Nanobody mutations against the G domain of Escherichia coli GTPase Era

Target, the Era G domain: YCGFIAIVGRPNVGKSTLLNKLLGQKISITSRKAQTTRHRIVGIHTEGAYQAIYVDTPGLHMEEKRAINRLMNKAASSSIGDVELVIFVVEGTRWTPDDEMVLNKLREGKAPVILAVNKVDNVQEKADLLPHLQFLASQMNFLDIVPISAETGLNVDTIAAIVRKHLPE

Starting nanobody (both chains are numbered sequentially): QLQLVESGGGLVQPGGSLRLSCEASGFTSDYNPMYWYRQAPGKQRELVAFITYAGIAAYADSVKGRFTISRDNAKNTVYLQMNSLRPEDTAIYYCAKNGPRRGGGELYWGKGTPVTVSS

Predicted complex (target, then binder):
């Protein structure tokens, strides 16, 4: 099983922290060289027969797909298609114009999108979280909405399980 | 044909319990969150509980610790277990679900199920 998974969001929403938690759970290889050769790849998680290739964009051009396929599997004939799943990371109850820009790009795409609402452990007024989740749910038809804390690991296993389900053979 | 059908409301004494159910049908996107709202006489409708497809729940402060939302995705059904009921929980309880993408995330509503907490 192998596929592209995008992690997207405005700066400082915790994308890197979430990625590190996803990679730190039973990974065997993270390569700086693969990242510097193709700066679209931000991490590779391998667990048994499952391989998630994390990228920083919800769409890959044909030349980017070919280059990544050569890096990952020079000897095999199989190729990796389009992005299988997008993880859209947002911060607590904070919604900015930069978040809206990311959302608008995702509305134009065809890949399924999960919304990861990060830093829910930092929400001072818990009464504010519930209306905010409803607001976010109204913005597009997400595959799922997952309140998380990337720093503590809260519900990160739910993200990982959804990723595994969307990896094609 | 989008439908939400609530059941399980009724009259209960203070301190009692009720379990509400809501079955959704005709929705093409079953992954959307499901909600419980309530509207007390003379008050605005308020969001009580929210549950994601993966089963992660959030609650209004007024019901936290007393109410539990759950869902059965195979049956496209959401539940609200209401314990330690108080007279101020008296309301019409509505199930809601987000519509398809074309509807811009509009909420679809059931007809509601009345709950009365009174001696």
């Amino acid at each position: 099983y192998c596929g592209f998974i995008a992690i997207v969001g405005r700066p400082n929403v915790g994308k890197s922290t979430l990625l590190n938690k996803l990679l730190g759970q039973k990974i065997s290889i993270t390569s700086r060289k693969a990242q510097t050769t193709r700066h679209r790849i931000v991490g590779i998680h391998t667990e048994g027969a499952y391989q998630a290739i994390y990228v920083d964009t919800p769409g890959l051009h044909m030349e980017e797909k070919r280059a990544i396929n050569r890096l990952m599997n020079k000897a095999a004939s199989s190729s990796i298609g389009d992005v299988e799943l997008v993880i859209f990371v947002v911060e607590g109850t904070r919604w900015t114009p930069d978040d809206e820009m990311v959302l608008n790009k995702l509305r134009e795409g065809k890949a399924p999108v999960i919304l990861a609402v990060n830093k829910v452990d930092n929400v001072q007024e818990k009464a504010d979280l519930l209306p905010h989740l409803q607001f976010l749910a109204s913005q597009m038809n997400f595959l799922d909405i997952v309140p998380i804390s990337a720093e503590t690991g809260l519900n990160v296993d739910t993200i990982a399980a959804i990723v595994r389900k969307h990896l094609p053979e | 044909q989008l439908q939400l059908v609530e059941s399980g409301g009724g009259l209960v004494q203070p301190g009692g319990s009720l379990r509400l159910s809501c079955e959704a049908s005709g929705f093409t996107s079953d992954y959307n969150p499901m909600y419980w709202y309530r509207q007390a006489p003379g008050k605005q409708r308020e969001l009580v509980a929210f549950i994601t497809y993966a089963g992660i729940a959030a609650y209004a402060d007024s019901v936290k610790g007393r109410f539990t939302i759950s869902r059965d995705n195979a049956k496209n059904t959401v539940y609200l277990q209401m314990n330690s009921l108080r007279p101020e929980d008296t309301a019409i309880y509505y199930c809601a679900k987000n519509g398809p993408r074309r509807g811009g995330g509009e909420l679809y509503w059931g007809k509601g199920t009345p709950v009365t907490v009174s001696s």

All structures and binding outcomes here are computed predictions, not laboratory measurements.

1. What does p.Tyr31Phe/p.Ile56Val do to the starting nanobody? It is expected to make little difference, so the start remains the current lead. In CDR1, Phe31 keeps tyrosine's contact with Era's Leu143 and adds its Lys165 and His166, while in CDR2 the shorter Val56 keeps target Asn155 but loses Pro147. CDR3 gains hydrogen bonds to Era's Asn141 and Lys110 backbone. Gains and losses may offset each other.

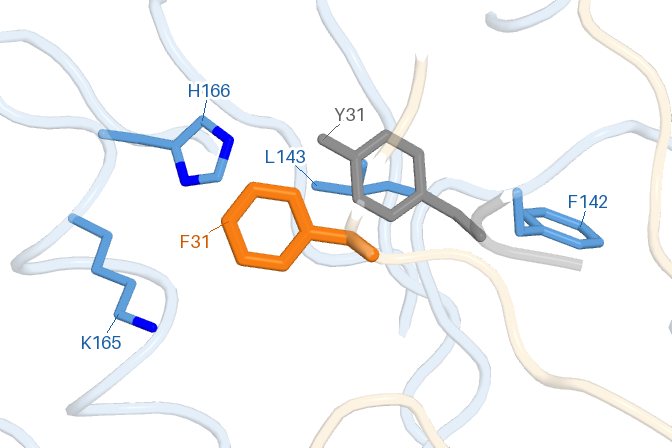
The p.Tyr31Phe site, with the old side chain gray, the new one orange, and target Phe142, Leu143, Lys165 and His166 blue. These views use one predicted model apiece and draw its polar contacts as dashes; a bond that most other predictions lack is treated as absent in the text.

2. How does p.Tyr31Phe/p.Gly105Ala fare? This pair is expected to hurt slightly and is dropped. Ala105 in CDR3 rests against target Ser138, which glycine only grazed, but Phe31 nearly loses target Leu143. That looser packing may be the cost, though neither mutation is tested alone.

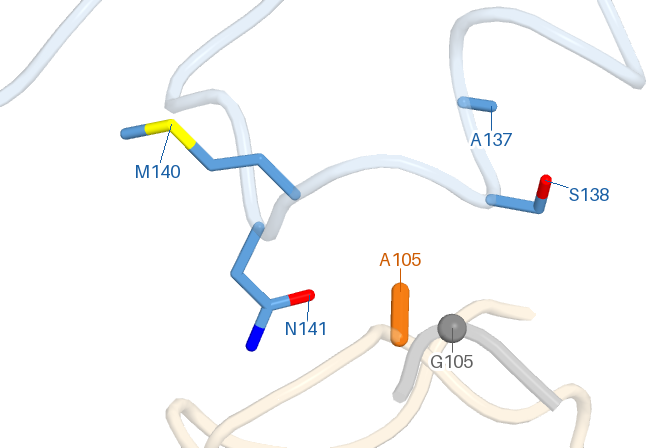
The p.Gly105Ala site with target Ala137, Ser138, Met140 and Asn141.

3. What follows from p.Thr52Phe? It is expected to hurt badly and is discarded. Thr52 in CDR2 just brushes Era's Asp144, Ile145 and Pro147, whereas with phenylalanine the nanobody cannot be placed with confidence. There is probably too little room for a ring beside this target strand.

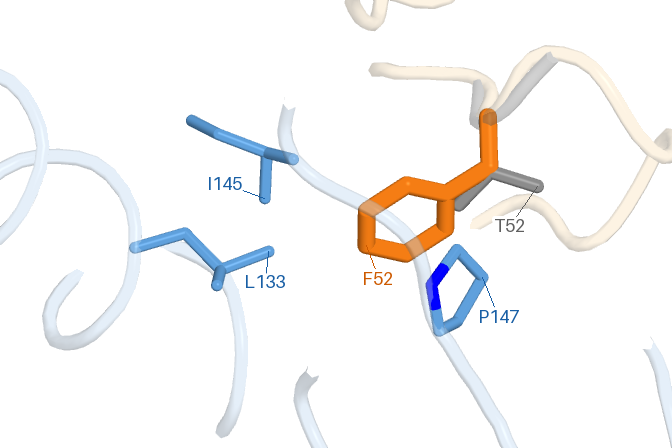
The p.Thr52Phe site with target Leu133, Ile145 and Pro147, the old binder overlaid on the new pose.

4. What about p.Ile56Val/p.Arg101Tyr? Predicted binding is about the same, and the current lead stays. Val56 retains target Pro147 and Asn155. In CDR3, Arg101 only skimmed Era's Asn141, while Tyr101 lies against its Pro112 and Leu143. Framework Asp61 also comes near target Asp128, and repulsion between them could offset the added packing.

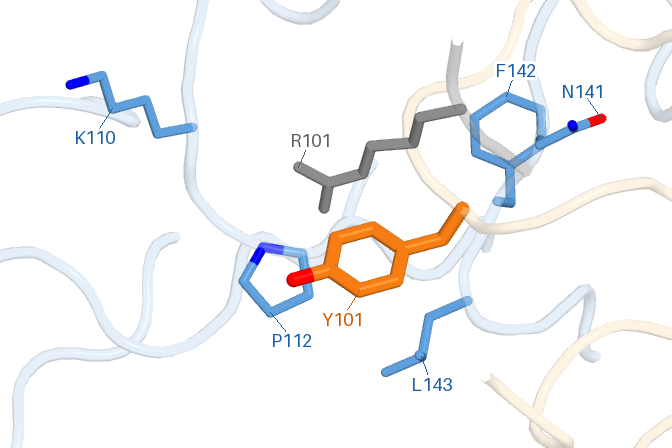
The p.Arg101Tyr site with target Lys110, Pro112, Asn141 and Leu143, the old binder overlaid on the new pose.

5. How does p.Tyr31Met compare? It is expected to be neutral and is not kept. Flexible methionine preserves the contact with Era's Leu143 and also reaches its Ile162 and Lys165. New hydrogen bonds form elsewhere too, so the contacts do not explain the lack of benefit.

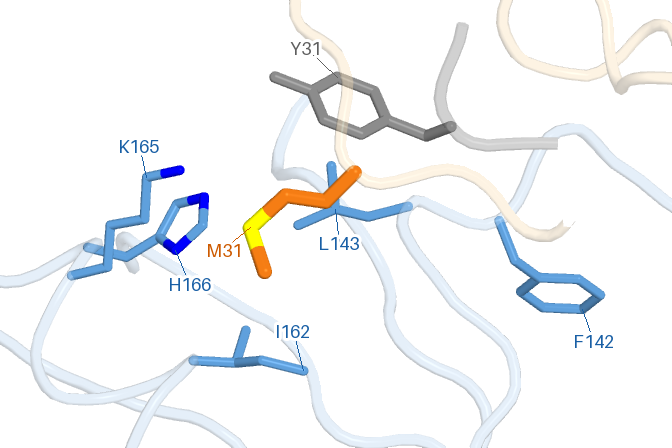
The p.Tyr31Met site with target Leu143, Ile162, Lys165 and His166.

6. What comes of p.Ala58Val/p.Gly105Ala/p.Glu106Asp? The trio is expected to help slightly and becomes the current lead. In CDR2, Ala58 scarcely reached Era's Leu130 and Leu133; branched Val58 meets both and the neighboring Leu129, a good chemical match for this greasy patch. In CDR3, Ala105 settles against target Ser138, Gln139 and Met140, and Asp106 grazes target Asn141 where glutamate had no lasting partner. No single mutation can take the credit.

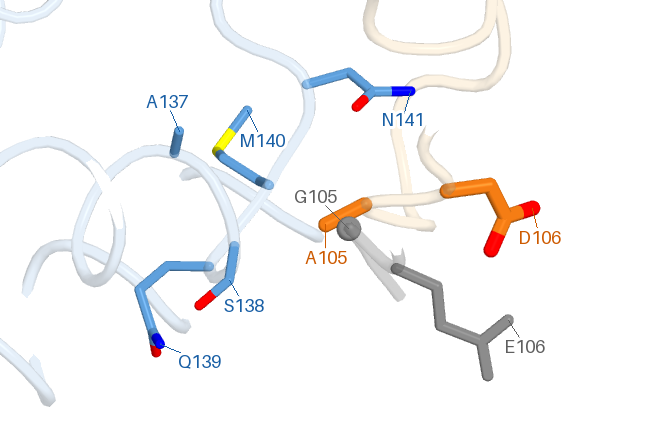
The p.Gly105Ala/p.Glu106Asp sites with target Ala137, Ser138, Gln139, Met140 and Asn141.

7. What is the effect of p.Gly104Ala? It is expected to help and is carried forward. The backbone of Gly104 in CDR3 already bonded to Era's Asn141; with alanine, the hydrogen bond joins the two backbones. Binder Asn98 also gains a bond to the target's Ala137 backbone. Being less flexible than glycine, alanine may steady the loop in a useful shape.

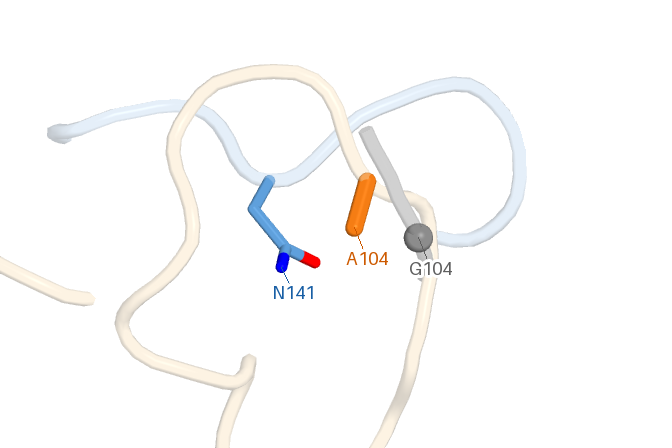
The p.Gly104Ala site with target Asn141.

8. Where does p.Tyr31Met/p.Thr52Ser take the design? Expected to help, it gives the next current lead. Tyr31 lay against Era's Leu143, Lys165 and His166 and hydrogen-bonded to that lysine, yet Met31 has no consistent partner. Ser52, like threonine, touches Era only lightly. The nanobody shifts, bringing its Phe50 onto target Leu130 and Pro147 and its Tyr35 from target Ala137 to Gln134. Smaller serine may permit this reseating, but methionine's neutral result in step 5 came on a different background, so the gain belongs to the pair.

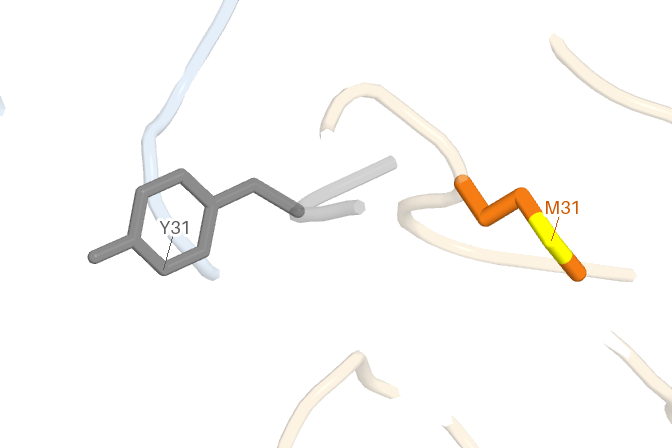
The p.Tyr31Met site, the old binder overlaid on the new pose, with no target residue near enough to draw.

9. What happens with p.Asn32Gly/p.Ile56Val? No real change is expected, and the current lead stands. Asn32 in CDR1 hydrogen-bonded to the backbone of Era's Phe142 and Leu143; glycine still bonds to the latter through its own backbone. Val56 keeps target Pro147 and Asn155. The nanobody shifts, apparently trading contacts of similar worth.

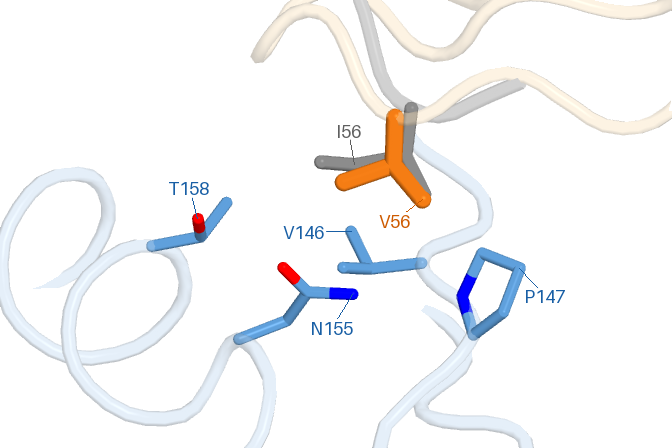
The p.Ile56Val site with target Val146, Pro147, Asn155 and Thr158.

10. How does p.Ala54Leu/p.Arg102Pro turn out? It is expected neither to help nor to hurt and is set aside. CDR2 position 54 exchanges a backbone hydrogen bond to Era's Asp144 for leucine packing against its Thr158. In CDR3, proline removes a positive charge beside target Arg107 and meets target Ala111 and Pro112. However, binder Phe50 leaves Era's Leu130 and Pro147 as the nanobody moves, perhaps cancelling any benefit.

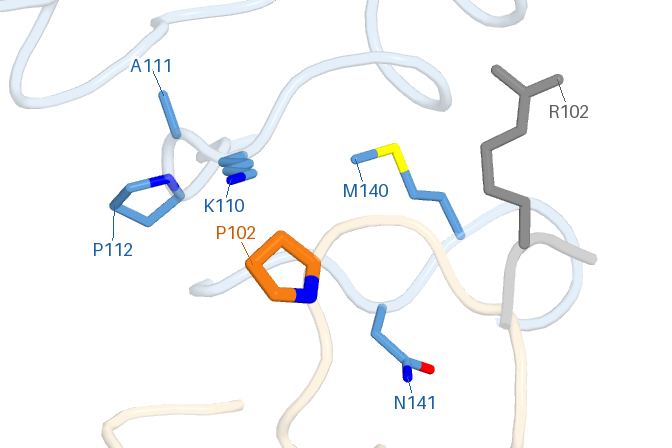
The p.Arg102Pro site with target Lys110, Ala111, Pro112 and Asn141, the old binder overlaid on the new pose.

11. What does p.Asn32His do? Predicted binding holds level, so asparagine stays. Its bonds to the backbone of Era's Phe142 and Leu143 give way to histidine packing against and hydrogen-bonding with target Asn141. One polar attachment seems about as good as the other.

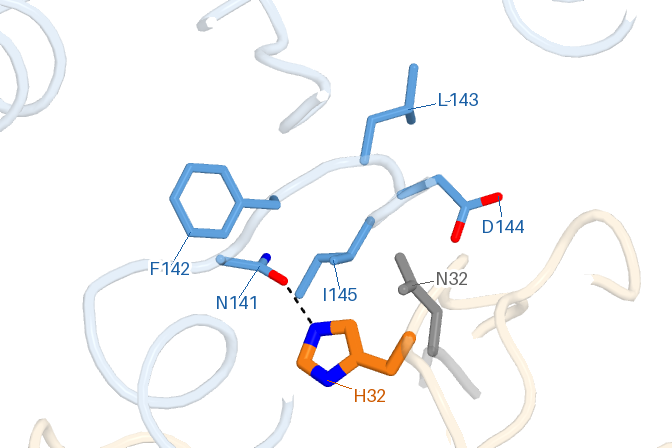
The p.Asn32His site with target Asn141, Phe142, Leu143, Asp144 and Ile145.

12. And p.Tyr53His? This mutation is expected to be neutral and is not adopted. Either ring in CDR2 leans on Era's Asp144. The hydrogen bond to that aspartate comes from the binder's backbone, which probably explains the tolerance.

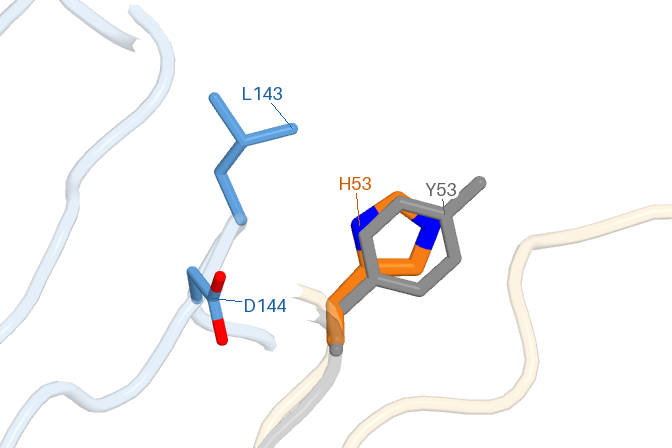
The p.Tyr53His site with target Leu143 and Asp144.

13. What results from p.Tyr53Lys/p.Tyr59Leu/p.Asn98Tyr? Together they are expected to hurt, and none is kept. In CDR2, Lys53 preserves the contacts with Era's Asp144, and position 59 still only skims target Leu130. In CDR3, Tyr98 covers target Ser138 as well as Ala137, while binder Tyr35 moves off target Gln134. Bulk at 98 is a suspect, but this step cannot isolate it.

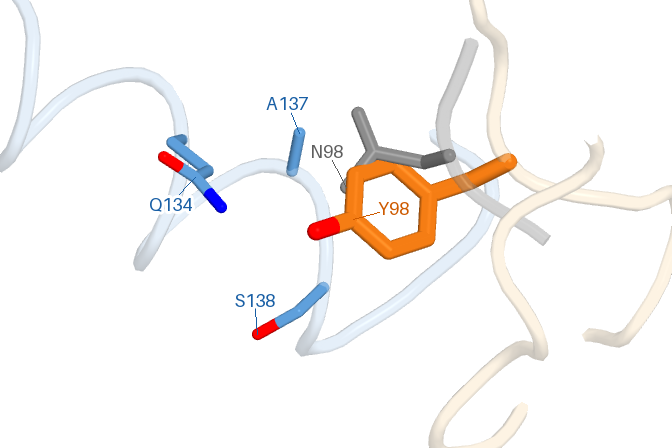
The p.Asn98Tyr site with target Gln134, Ala137 and Ser138.

14. How does the nanobody respond to p.Asn98Lys? Lysine is expected to hurt and is rejected. Asn98 rested on Era's Ala137; the longer chain also reaches its Ser138, Met140 and Asn141. Meanwhile binder Tyr35 loses target Gln134, and binder Phe50 loses target Pro147. Accommodating a long, charged side chain may disturb more valuable packing.

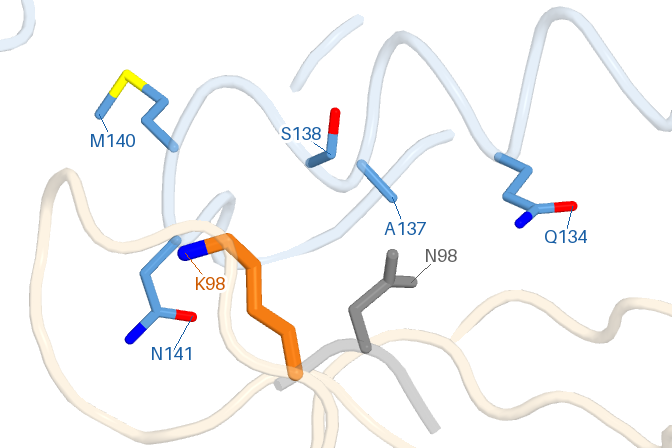
The p.Asn98Lys site with target Gln134, Ala137, Ser138, Met140 and Asn141.

15. What does p.Asn98Tyr do alone? It is expected to hurt slightly, leaving the current lead in place. The ring again adds Era's Ser138 to its Ala137, but binder Tyr35 loses target Gln134 and binder Phe50 loses target Leu130 and Pro147. Since tyrosine and lysine both carry a cost, size is a likelier shared cause than charge.

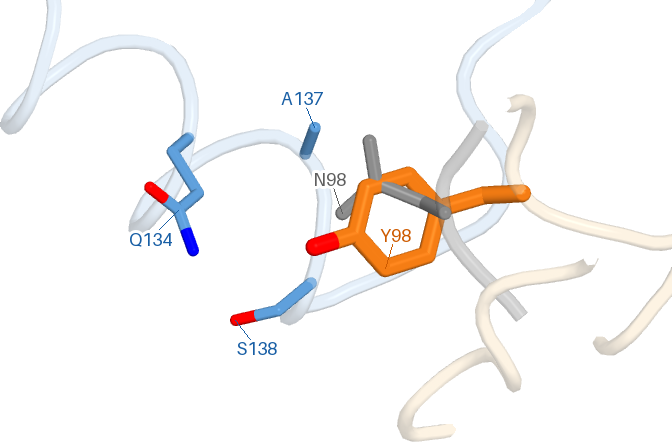
The p.Asn98Tyr site beside target Gln134, Ala137 and Ser138.

16. How does p.Phe50Trp/p.Ile56Phe fare? These CDR2 mutations are expected to hurt and are dropped. Trp50 keeps Era's Leu133, Ile145 and Pro147 but loses its Leu130, while Phe56 adds target Val146 and Thr158. The nanobody shifts, and its Asn98 leaves target Ala137. Either larger ring, or both, may spoil the fit.

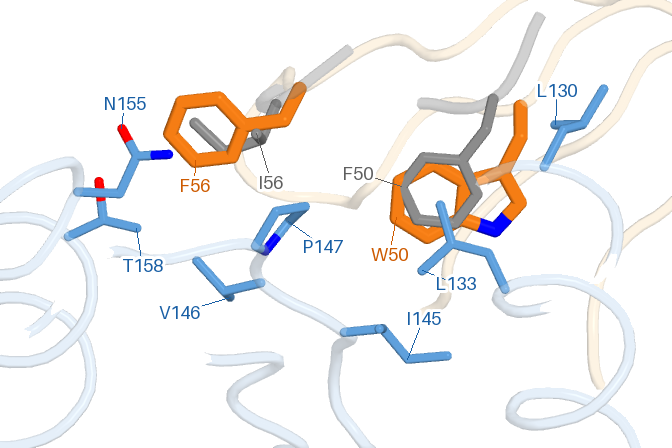
The p.Phe50Trp/p.Ile56Phe sites with target Leu130, Leu133, Ile145, Pro147, Asn155 and Thr158.

17. What does p.Ile56Val do by itself? It is expected to help slightly and is kept. Valine retains Era's Pro147 and Asn155 and adds its Thr158. Binder Val58 reaches target Pro147 and binder Asn98 bonds to the target's Gln134 backbone, although binder Phe50 loses target Leu130. Valine may allow closer seating, but the neutral combinations in steps 1, 4 and 9 suggest that its small benefit depends on context.

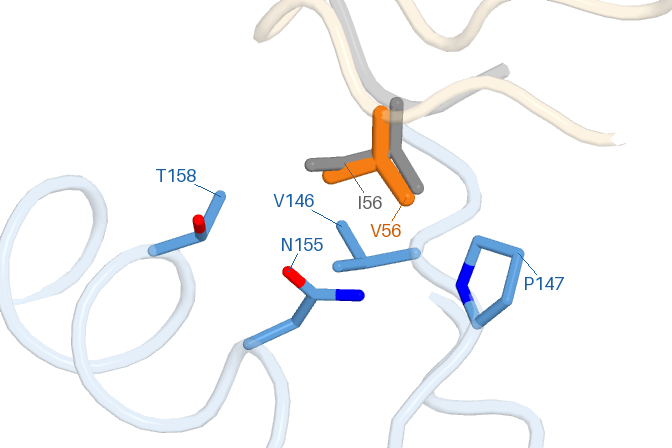
The p.Ile56Val site beside target Val146, Pro147, Asn155 and Thr158.

The best design carries p.Tyr31Met/p.Thr52Ser/p.Ile56Val/p.Ala58Val/p.Gly104Ala/p.Gly105Ala/p.Glu106Asp. It is predicted to bind far better than the start, with a confidently modelled interface.

Its sequence: QLQLVESGGGLVQPGGSLRLSCEASGFTSDMNPMYWYRQAPGKQRELVAFISYAGVAVYADSVKGRFTISRDNAKNTVYLQMNSLRPEDTAIYYCAKNGPRRGAADLYWGKGTPVTVSS

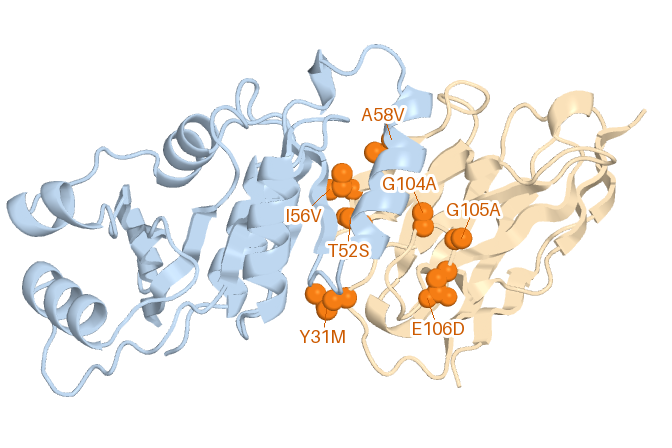
The whole final complex, with Era pale blue, the nanobody pale orange, and side chains that differ from the start as orange spheres.

What does Era want from a binder? The predictions favor a hydrophobic center of moderate size. Binder Phe50 covers target Leu133, Ile145 and Pro147; binder Val58 meets target Leu129, Leu130, Leu133 and Pro147; and binder Val56 fits against target Pro147, Asn155 and Thr158. Around them, the nanobody sets Leu47 on Era's Leu130, Pro33 on Era's Ala137 and Ile145, and Tyr35 and Leu107 on Era's Gln134.

They also favor backbone hydrogen bonds, from binder positions 53 and 54 to target Asp144, from binder Gly103 to target Ser138, and from binder Ala104 to target Gln134 and Ser138. On the nanobody, alanine is preferred to glycine at 104, compact polar asparagine suits 98, and a small side chain suits 52, while 32 and 53 tolerate some variation. The predictions argue against phenylalanine at 52, lysine or tyrosine at 98, and enlarging 50 and 56 together, even where the bigger side chains touch more of Era.